# Fitting a nanobody to a Paenibacillus BC1872 family protein

An isoleucine in a loop of the target, a BC1872 family protein from Paenibacillus, offers a binder both a nonpolar side chain and a backbone available for hydrogen bonding. The site around it includes nearby helices and the target's N-terminus.

Target sequence: MTREEILKLEGRLLDAAVAKHVMGWTDFTPIDPDYDFTVRANGRNSNYATSPDGKRTWFPVYHREISSAWEVLNKLIQLGMEINVGFYEKWDCAIDYRGTQYDEQAETAPEAICKASLLAVLGI

Starting nanobody (VHH): QVQLVESGGGLVQPGGSLRLSCAASRSTDPIIYWGWYRQAPGKERESVASHLFIGMEFYADSVKGRFTISRDNAKNTVYLQMNSLKPEDTAVYYCTTGVKGSPGTSWGQGTQVTVSS

Backbone model:
Amino acid sequence: MTREEILKLEGRLLDAAVAKHVMGWTDFTPIDPDYDFTVRANGRNSNYATSPDGKRTWFPVYHREISSAWEVLNKLIQLGMEINVGFYEKWDCAIDYRGTQYDEQAETAPEAICKASLLAVLGI
Amino acid sequence: QVQLVESGGGLVQPGGSLRLSCAASRSTDPIIYWGWYRQAPGKERESVASHLFIGMEFYADSVKGRFTISRDNAKNTVYLQMNSLKPEDTAVYYCTTGVKGSPGTSWGQGTQVTVSS
């Protein structure tokens, strides 16, 4: 998994990566990039996983819902990371962890947080 | 812009194996997502497996442990290795890269898998 591949993630694909690598979700169904949970016609067989507290449900829309992205920030703080989120023509999330800086910009704050968190957790 | 061609389907006895292939036409960008879906007569289309770069492979509960998704980037091809096949796996199987809006790139025609005694 490369930095370039992470930076190309969007939508529910980005959410799945954050859920798995940052937030500790397990036992994923297949990922459907075309649906969020509100348009699923075939029931609960896509974009579903087991939460860290053992519940089987849709993983959060981290890339778009600010409350979900805030959960990501809280997780990073628990891991001992230092975080700065700002707006300078685009949203920026800068993370300092163990002497290394992980920085990413995006059109929205949730997207910037999601991408930077992946880079920091994976050390790339 | 991307054209998808599924192949590898057929008639197989329960317990048998098949390997599905899906080749994409040349693309200027790397394909980061592959999905396999299936649809049986009279049922809704359902997700079977997803591949989201190395190390992120996901499966429907009904196929976990029996099916394996893999990719060959040099060939722009995804595979679905199907082992221990059951009659319930009978369906038309479709692949996708998740790219929408392009004529001829949403879905291929699919490949029929029939598991019967």

Every structure and outcome here reflects a computer model's picture of the interface, and none comes from an experiment. Numbering is sequential along each chain rather than by an antibody scheme. Each trial makes substitutions in the best binder so far, called the incumbent.

## 1. Y33G, F53I and F58M

Problem: The binder's CDR1 residue Y33 touches target L13, I31 and P33 and hydrogen-bonds to that isoleucine's backbone. In CDR2, F53 meets target M1, E5 and L9, while F58 meets target K20, F28 and I31. What follows from Y33G, F53I and F58M together?

Solution: The variant is predicted to bind far worse, so the starting design stays. It cannot be placed reliably on the target. Losing so much aromatic surface is a plausible cause, though no single substitution can be blamed.

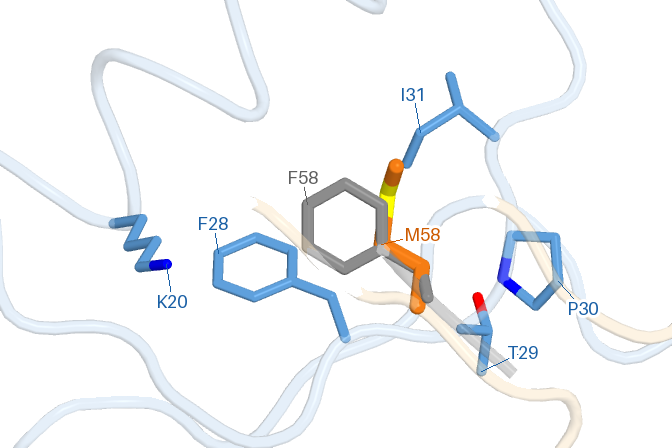
F58M near target K20, F28 and I31, with the old side chain gray, the new one orange and target residues blue. Here and below, any dashes link polar atoms that lie close in one sampled model; the discussion ignores those that don't recur across predictions.

## 2. F53V, F58I and Y59L

Problem: In CDR2, F53 lies against the target's N-terminal segment, F58 against target K20, F28 and I31, and Y59 only grazes target F28, T29 and P30. How do F53V, F58I and Y59L fare?

Solution: The modelled interface improves, and all three are carried forward. V53 keeps target M1 and E5, I58 spans target F28 through I31, and L59 brushes target P30. Binder I54 gains target M1 and A17, and binder M56 loses the latter. Smaller side chains may let CDR2 resettle, but the credit cannot be divided.

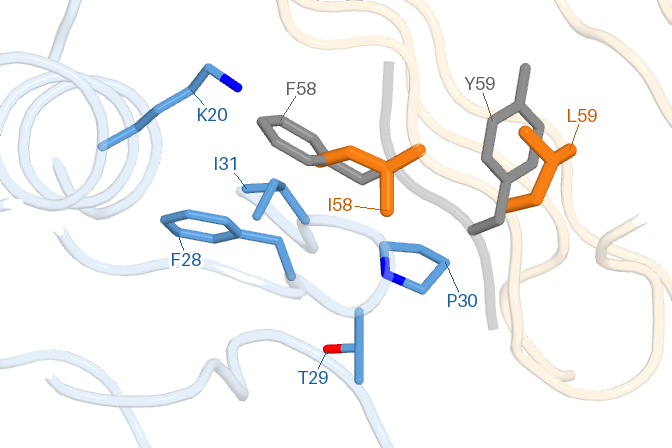
F58I and Y59L beside target K20, F28, T29, P30 and I31.

## 3. S50T

Problem: S50 in CDR2 rests against target P30 and hydrogen-bonds to the backbone of target I31. What does the added methyl group of S50T do?

Solution: It is computed to be strongly unfavorable and is dropped. No dependable binding arrangement emerges. Threonine retains a hydroxyl, so the likely trouble is crowding against the target loop.

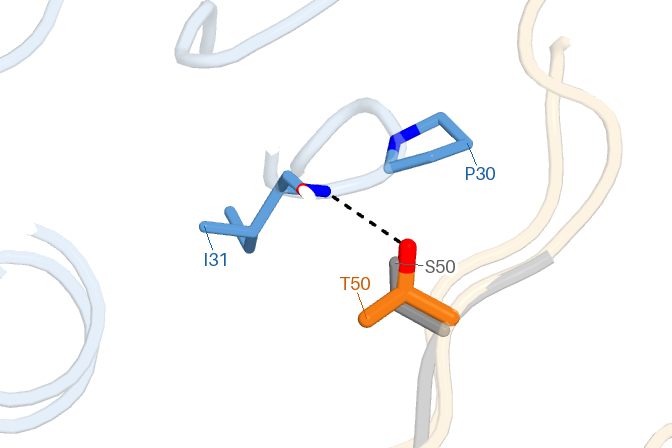
S50T beside target P30 and I31.

## 4. D29N, Y33D and M56I

Problem: In CDR1, D29 forms a salt bridge with target K8, and Y33 engages target L13, I31 and P33. M56 in CDR2 touches target A16, K20 and F28. What comes of D29N, Y33D and M56I?

Solution: This design scores far below the incumbent, which stays. Its placement is uncertain. It removes a salt bridge and puts a charge where a ring met nonpolar side chains; either could matter, as could M56I.

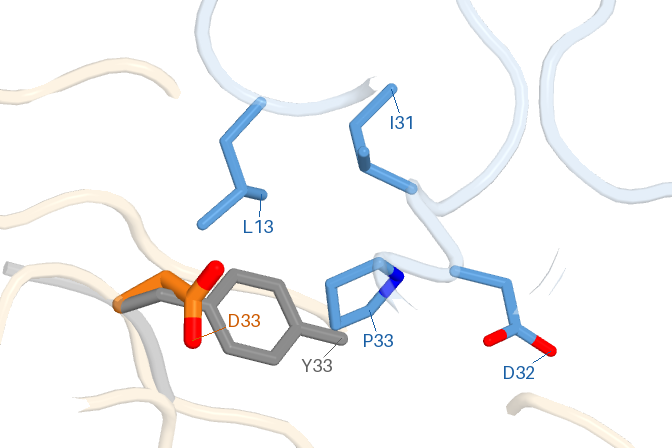
Y33D, overlaid on the earlier design's pose, with target L13, I31, D32 and P33.

## 5. I58F

Problem: I58 in CDR2 runs along target F28, T29, P30 and I31. What happens when I58F returns the original ring?

Solution: Predicted binding improves, making this the incumbent. F58 contacts target F28 and I31, and binder S50 now also leans on that isoleucine. Binder I32 shifts from target E5 and L9 to E10 and L13. An aromatic ring seems to suit this nonpolar patch, suggesting that trial 2 advanced despite F58I.

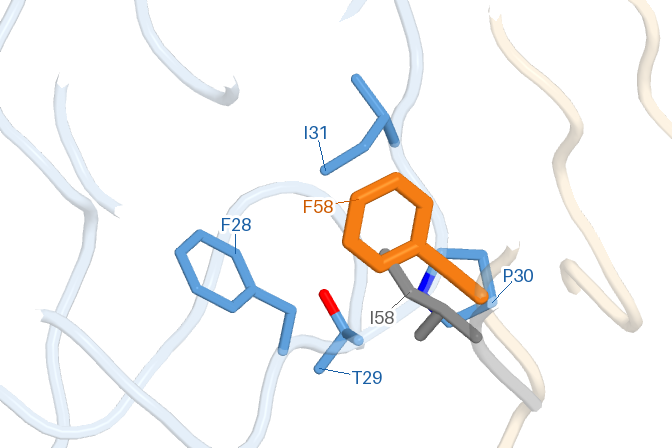
I58F beside target F28, T29, P30 and I31.

## 6. Y33L, I54H and T105N

Problem: Binder Y33 touches target L13 and P33 and bonds to the target's I31 backbone. I54 in CDR2 sits among target M1, E5, I6 and L9, and T105 in CDR3 hydrogen-bonds to target D34. How do Y33L, I54H and T105N compare?

Solution: The modelled interface deteriorates sharply, and the set is discarded. With no trustworthy pose, the cause is open. Leucine cannot supply tyrosine's hydroxyl, and histidine may be too polar for its surroundings.

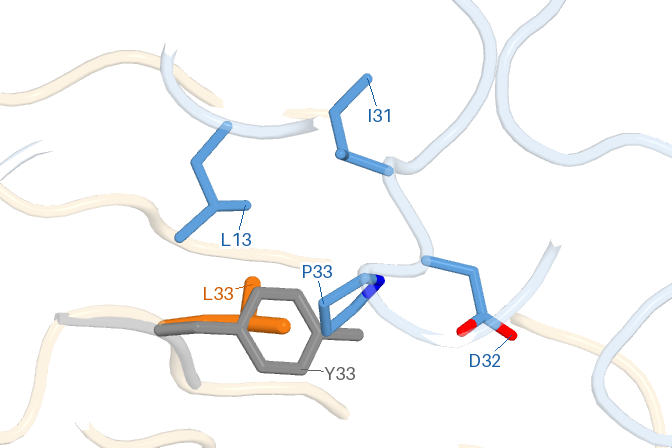
Y33L, overlaid on the earlier design's pose, with target L13, I31, D32 and P33.

## 7. I32L

Problem: I32 in CDR1 contacts target E10 and L13. What is the effect of I32L, which moves the side chain's branch point?

Solution: The variant is predicted to bind much worse, so isoleucine stays. L32 touches target K8 instead, and binder K100 loses its hold on that lysine and its salt bridge to target E10. Isoleucine's shape may help position the neighboring CDR3.

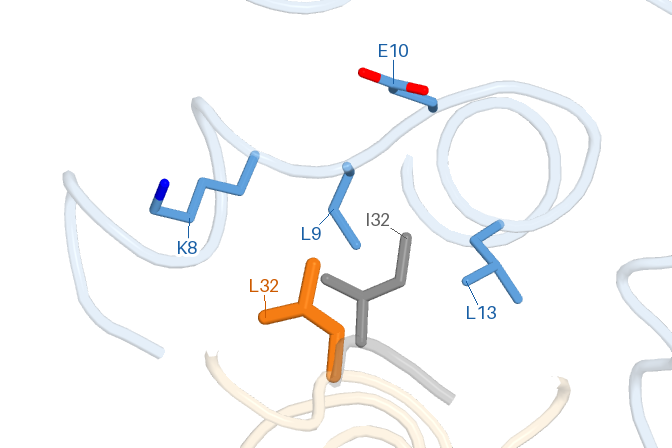
I32L with target K8, L9, E10 and L13.

## 8. G98Y

Problem: G98 in CDR3 makes no consistent contact with the target. What does a large side chain do here in G98Y?

Solution: The substitution is computed to be favorable and joins the incumbent. Y98 lies against target E10 and P33 and hydrogen-bonds to the glutamate. It probably fills unused space without displacing other contacts.

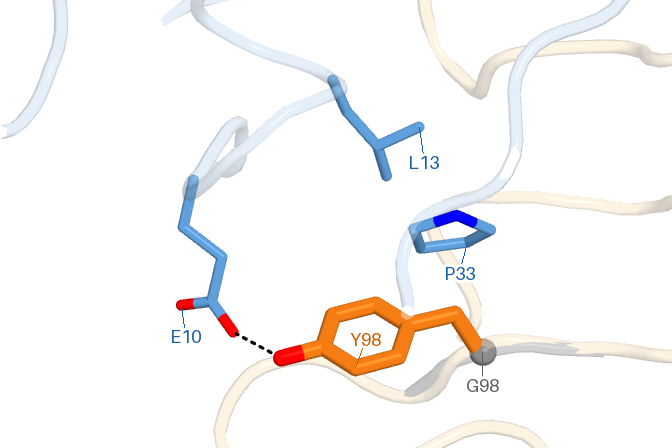
G98Y with target E10, L13 and P33.

## 9. S102G

Problem: S102 in CDR3 only skims target E10. Does removing its side chain with S102G matter?

Solution: The variant scores about level with the incumbent and is not adopted. G102 is just as marginal a neighbor of target E10, suggesting that the serine contributes little.

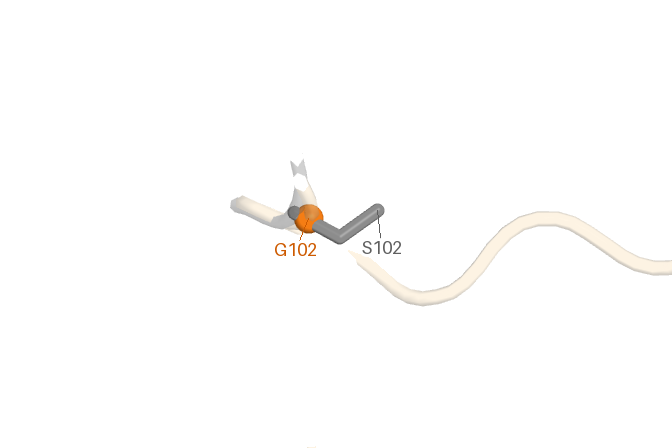
S102G, with no target residue near enough to draw.

## 10. I32F, I54T and G101I

Problem: Binder I32 touches target K8, E10 and L13, and binder I54 touches target M1, E5, I6 and L9. In CDR3, the G101 backbone hydrogen-bonds to target E10. What results from I32F, I54T and G101I?

Solution: Predicted binding is far worse, and none is kept. F32 retains only target K8, T54 loses target I6, and I101 makes no lasting contact. Binder Y98 also loses its hydrogen bond to target E10. Disruption around that glutamate is a likely cause, though this trial cannot separate the substitutions.

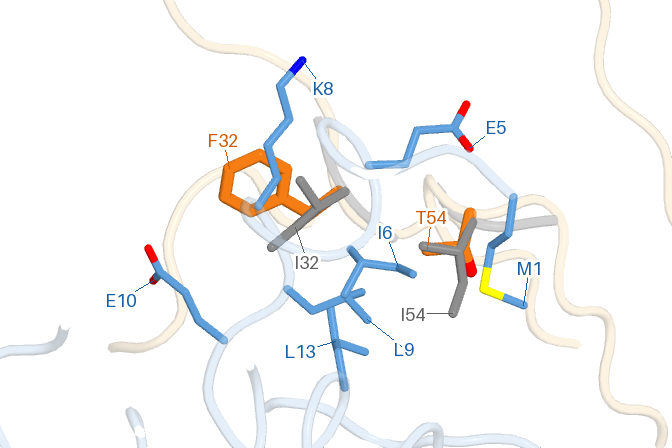
I54T and I32F with target M1, E5, I6, K8, L9, E10 and L13.

## 11. L52I

Problem: L52 in CDR2 nestles against target L13 and I31. How does its isomer fare in L52I?

Solution: The prediction hardly changes, and leucine remains. I52 keeps the same partners, while binder V53 takes over target M1 and E5 from binder I54. This part of CDR2 seems to have comparable ways to pack.

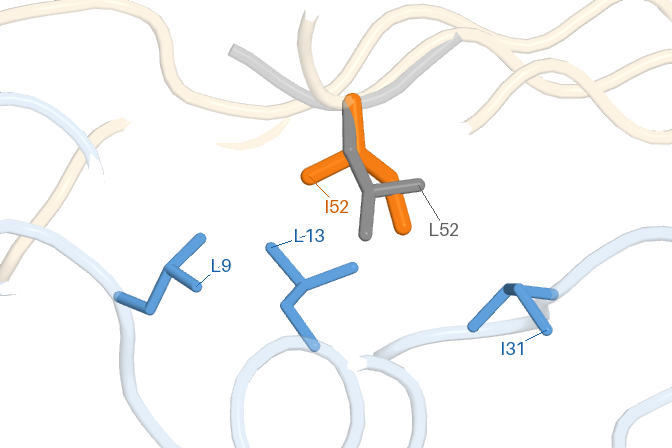
L52I beside target L9, L13 and I31.

## 12. Y98F

Problem: Binder Y98 touches target E10 and P33 and hydrogen-bonds to the former. What happens when Y98F removes its hydroxyl?

Solution: The change is computed to be about neutral, so tyrosine stays. F98 keeps both neighbors without the hydrogen bond, which suggests that the ring provides most of the benefit.

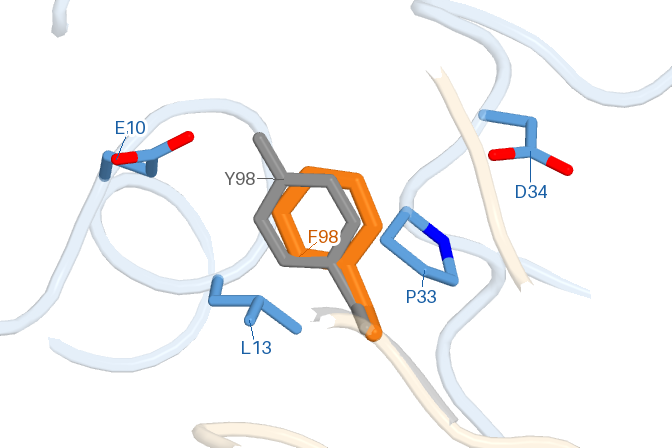
Y98F with target E10, L13, P33 and D34.

## 13. I32G

Problem: Binder I32 reaches target K8, E10 and L13. How does the design respond when I32G removes the side chain?

Solution: It scores far below the incumbent and is set aside. G32 has no stable target contact, and binder K100 again loses its bonds to target K8 and E10. This fits a role for isoleucine in supporting CDR3.

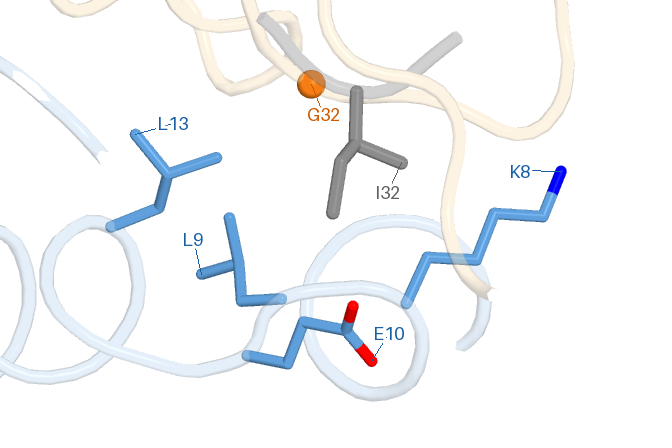
I32G with target K8, L9, E10 and L13.

## 14. G101N

Problem: Binder G101 hydrogen-bonds to target E10 through its backbone. What does adding a side chain with G101N change?

Solution: Predicted binding is much the same, and glycine is retained. N101 makes the same backbone bond, presumably because asparagine can adopt a similar loop shape.

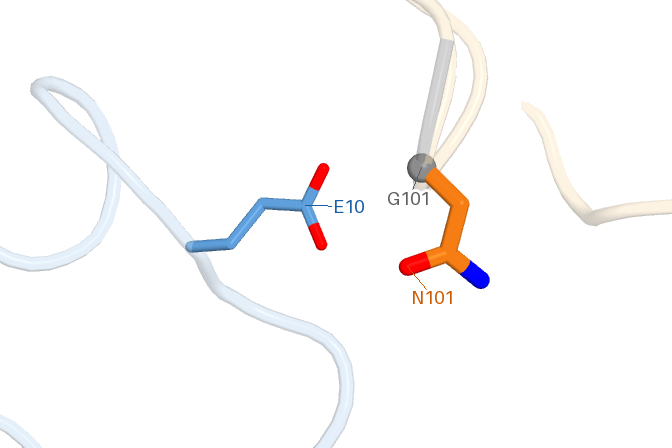
G101N beside target E10.

## 15. Y33W

Problem: Binder Y33 lies against target L13, I31 and P33 and bonds to the isoleucine's backbone. How does the larger ring of Y33W do?

Solution: The modelled interface deteriorates, so tyrosine stays. W33 keeps the same contacts, hydrogen bond included, while binder T105 loses target P33 and binder F58 gains target K20. These small shifts do not clearly explain the result.

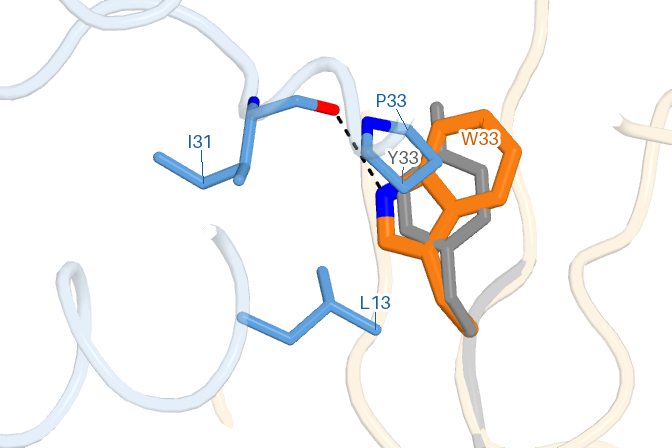
Y33W with target L13, I31 and P33.

## 16. I32F

Problem: Binder I32 contacts target K8, E10 and L13. What does I32F do on its own?

Solution: It is computed to be highly unfavorable and is rejected. F32 reaches only target K8, binder P30 loses contact with that lysine, and binder K100 loses its bond to the lysine's backbone. The ring probably cannot fit where isoleucine does, which could suffice to explain trial 10.

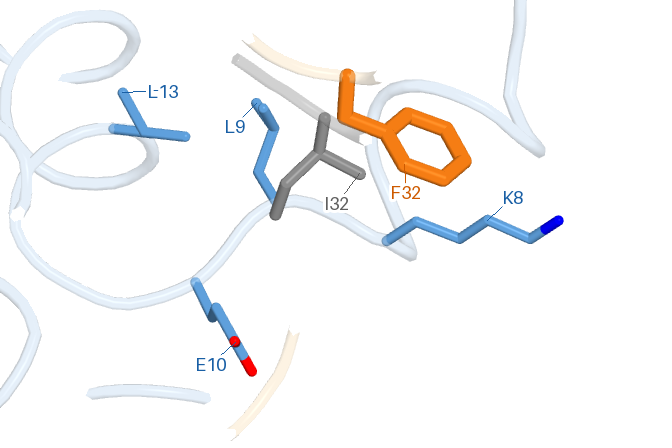
I32F with target K8, L9, E10 and L13.

## 17. F58M

Problem: Binder F58 rests on target F28 and I31. What follows when F58M swaps the ring for a flexible chain?

Solution: The variant is predicted to bind worse, and phenylalanine stays. M58 touches target F28, T29 and I31, but binder S50 no longer packs against target I31, and binder I32 loses target E10. Like isoleucine here, methionine may seat the binder less well than a flat ring.

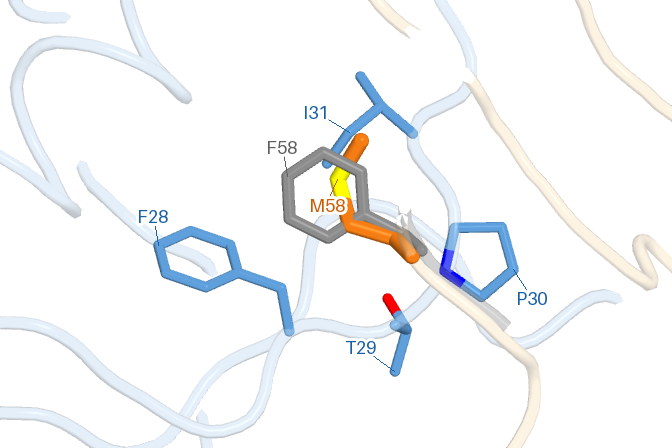
F58M beside target F28, T29, P30 and I31.

## What does this target want from a binder?

The best design is the one from trial 8. It carries F53V, Y59L and G98Y, has a confidently modelled interface, and is predicted to bind far better than the start.

Final sequence: QVQLVESGGGLVQPGGSLRLSCAASRSTDPIIYWGWYRQAPGKERESVASHLVIGMEFLADSVKGRFTISRDNAKNTVYLQMNSLKPEDTAVYYCTTYVKGSPGTSWGQGTQVTVSS

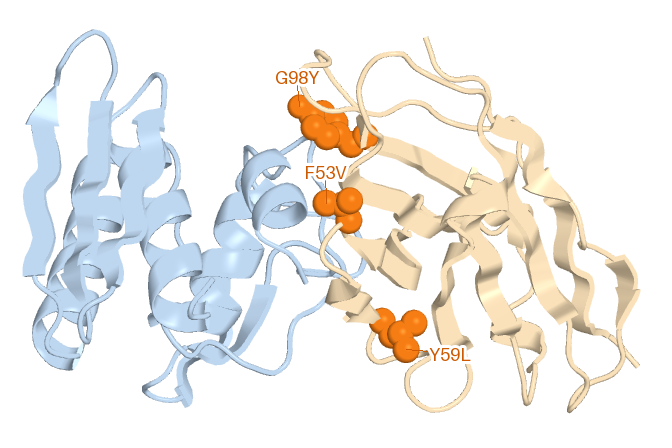
The final complex, with the target pale blue, the binder pale orange and side chains that differ from the start as orange spheres.

Around target I31, the predictions favor a close fit with hydrogen bonds to the target backbone: tyrosine at binder position 33 and a small serine at 50, flanked by phenylalanine at 58 and either leucine or isoleucine at 52. Tryptophan at 33, threonine at 50, and isoleucine or methionine at 58 all score below these choices. Glycine, aspartate and leucine at 33 also fare badly, though they appear only alongside other substitutions.

Around target K8, E10 and L13, the predictions favor isoleucine at binder position 32, where leucine, glycine and phenylalanine are each very costly. An aromatic ring at binder position 98, tyrosine or phenylalanine, adds packing against target E10 and P33. The polar contacts of binder K100, G101 and T105 and the packing of binder I54 look worth preserving, although no trial isolates their value. Binder V53 and L59 are supported only as a pair, while asparagine at 101 and glycine at 102 are tolerated without predicted gain.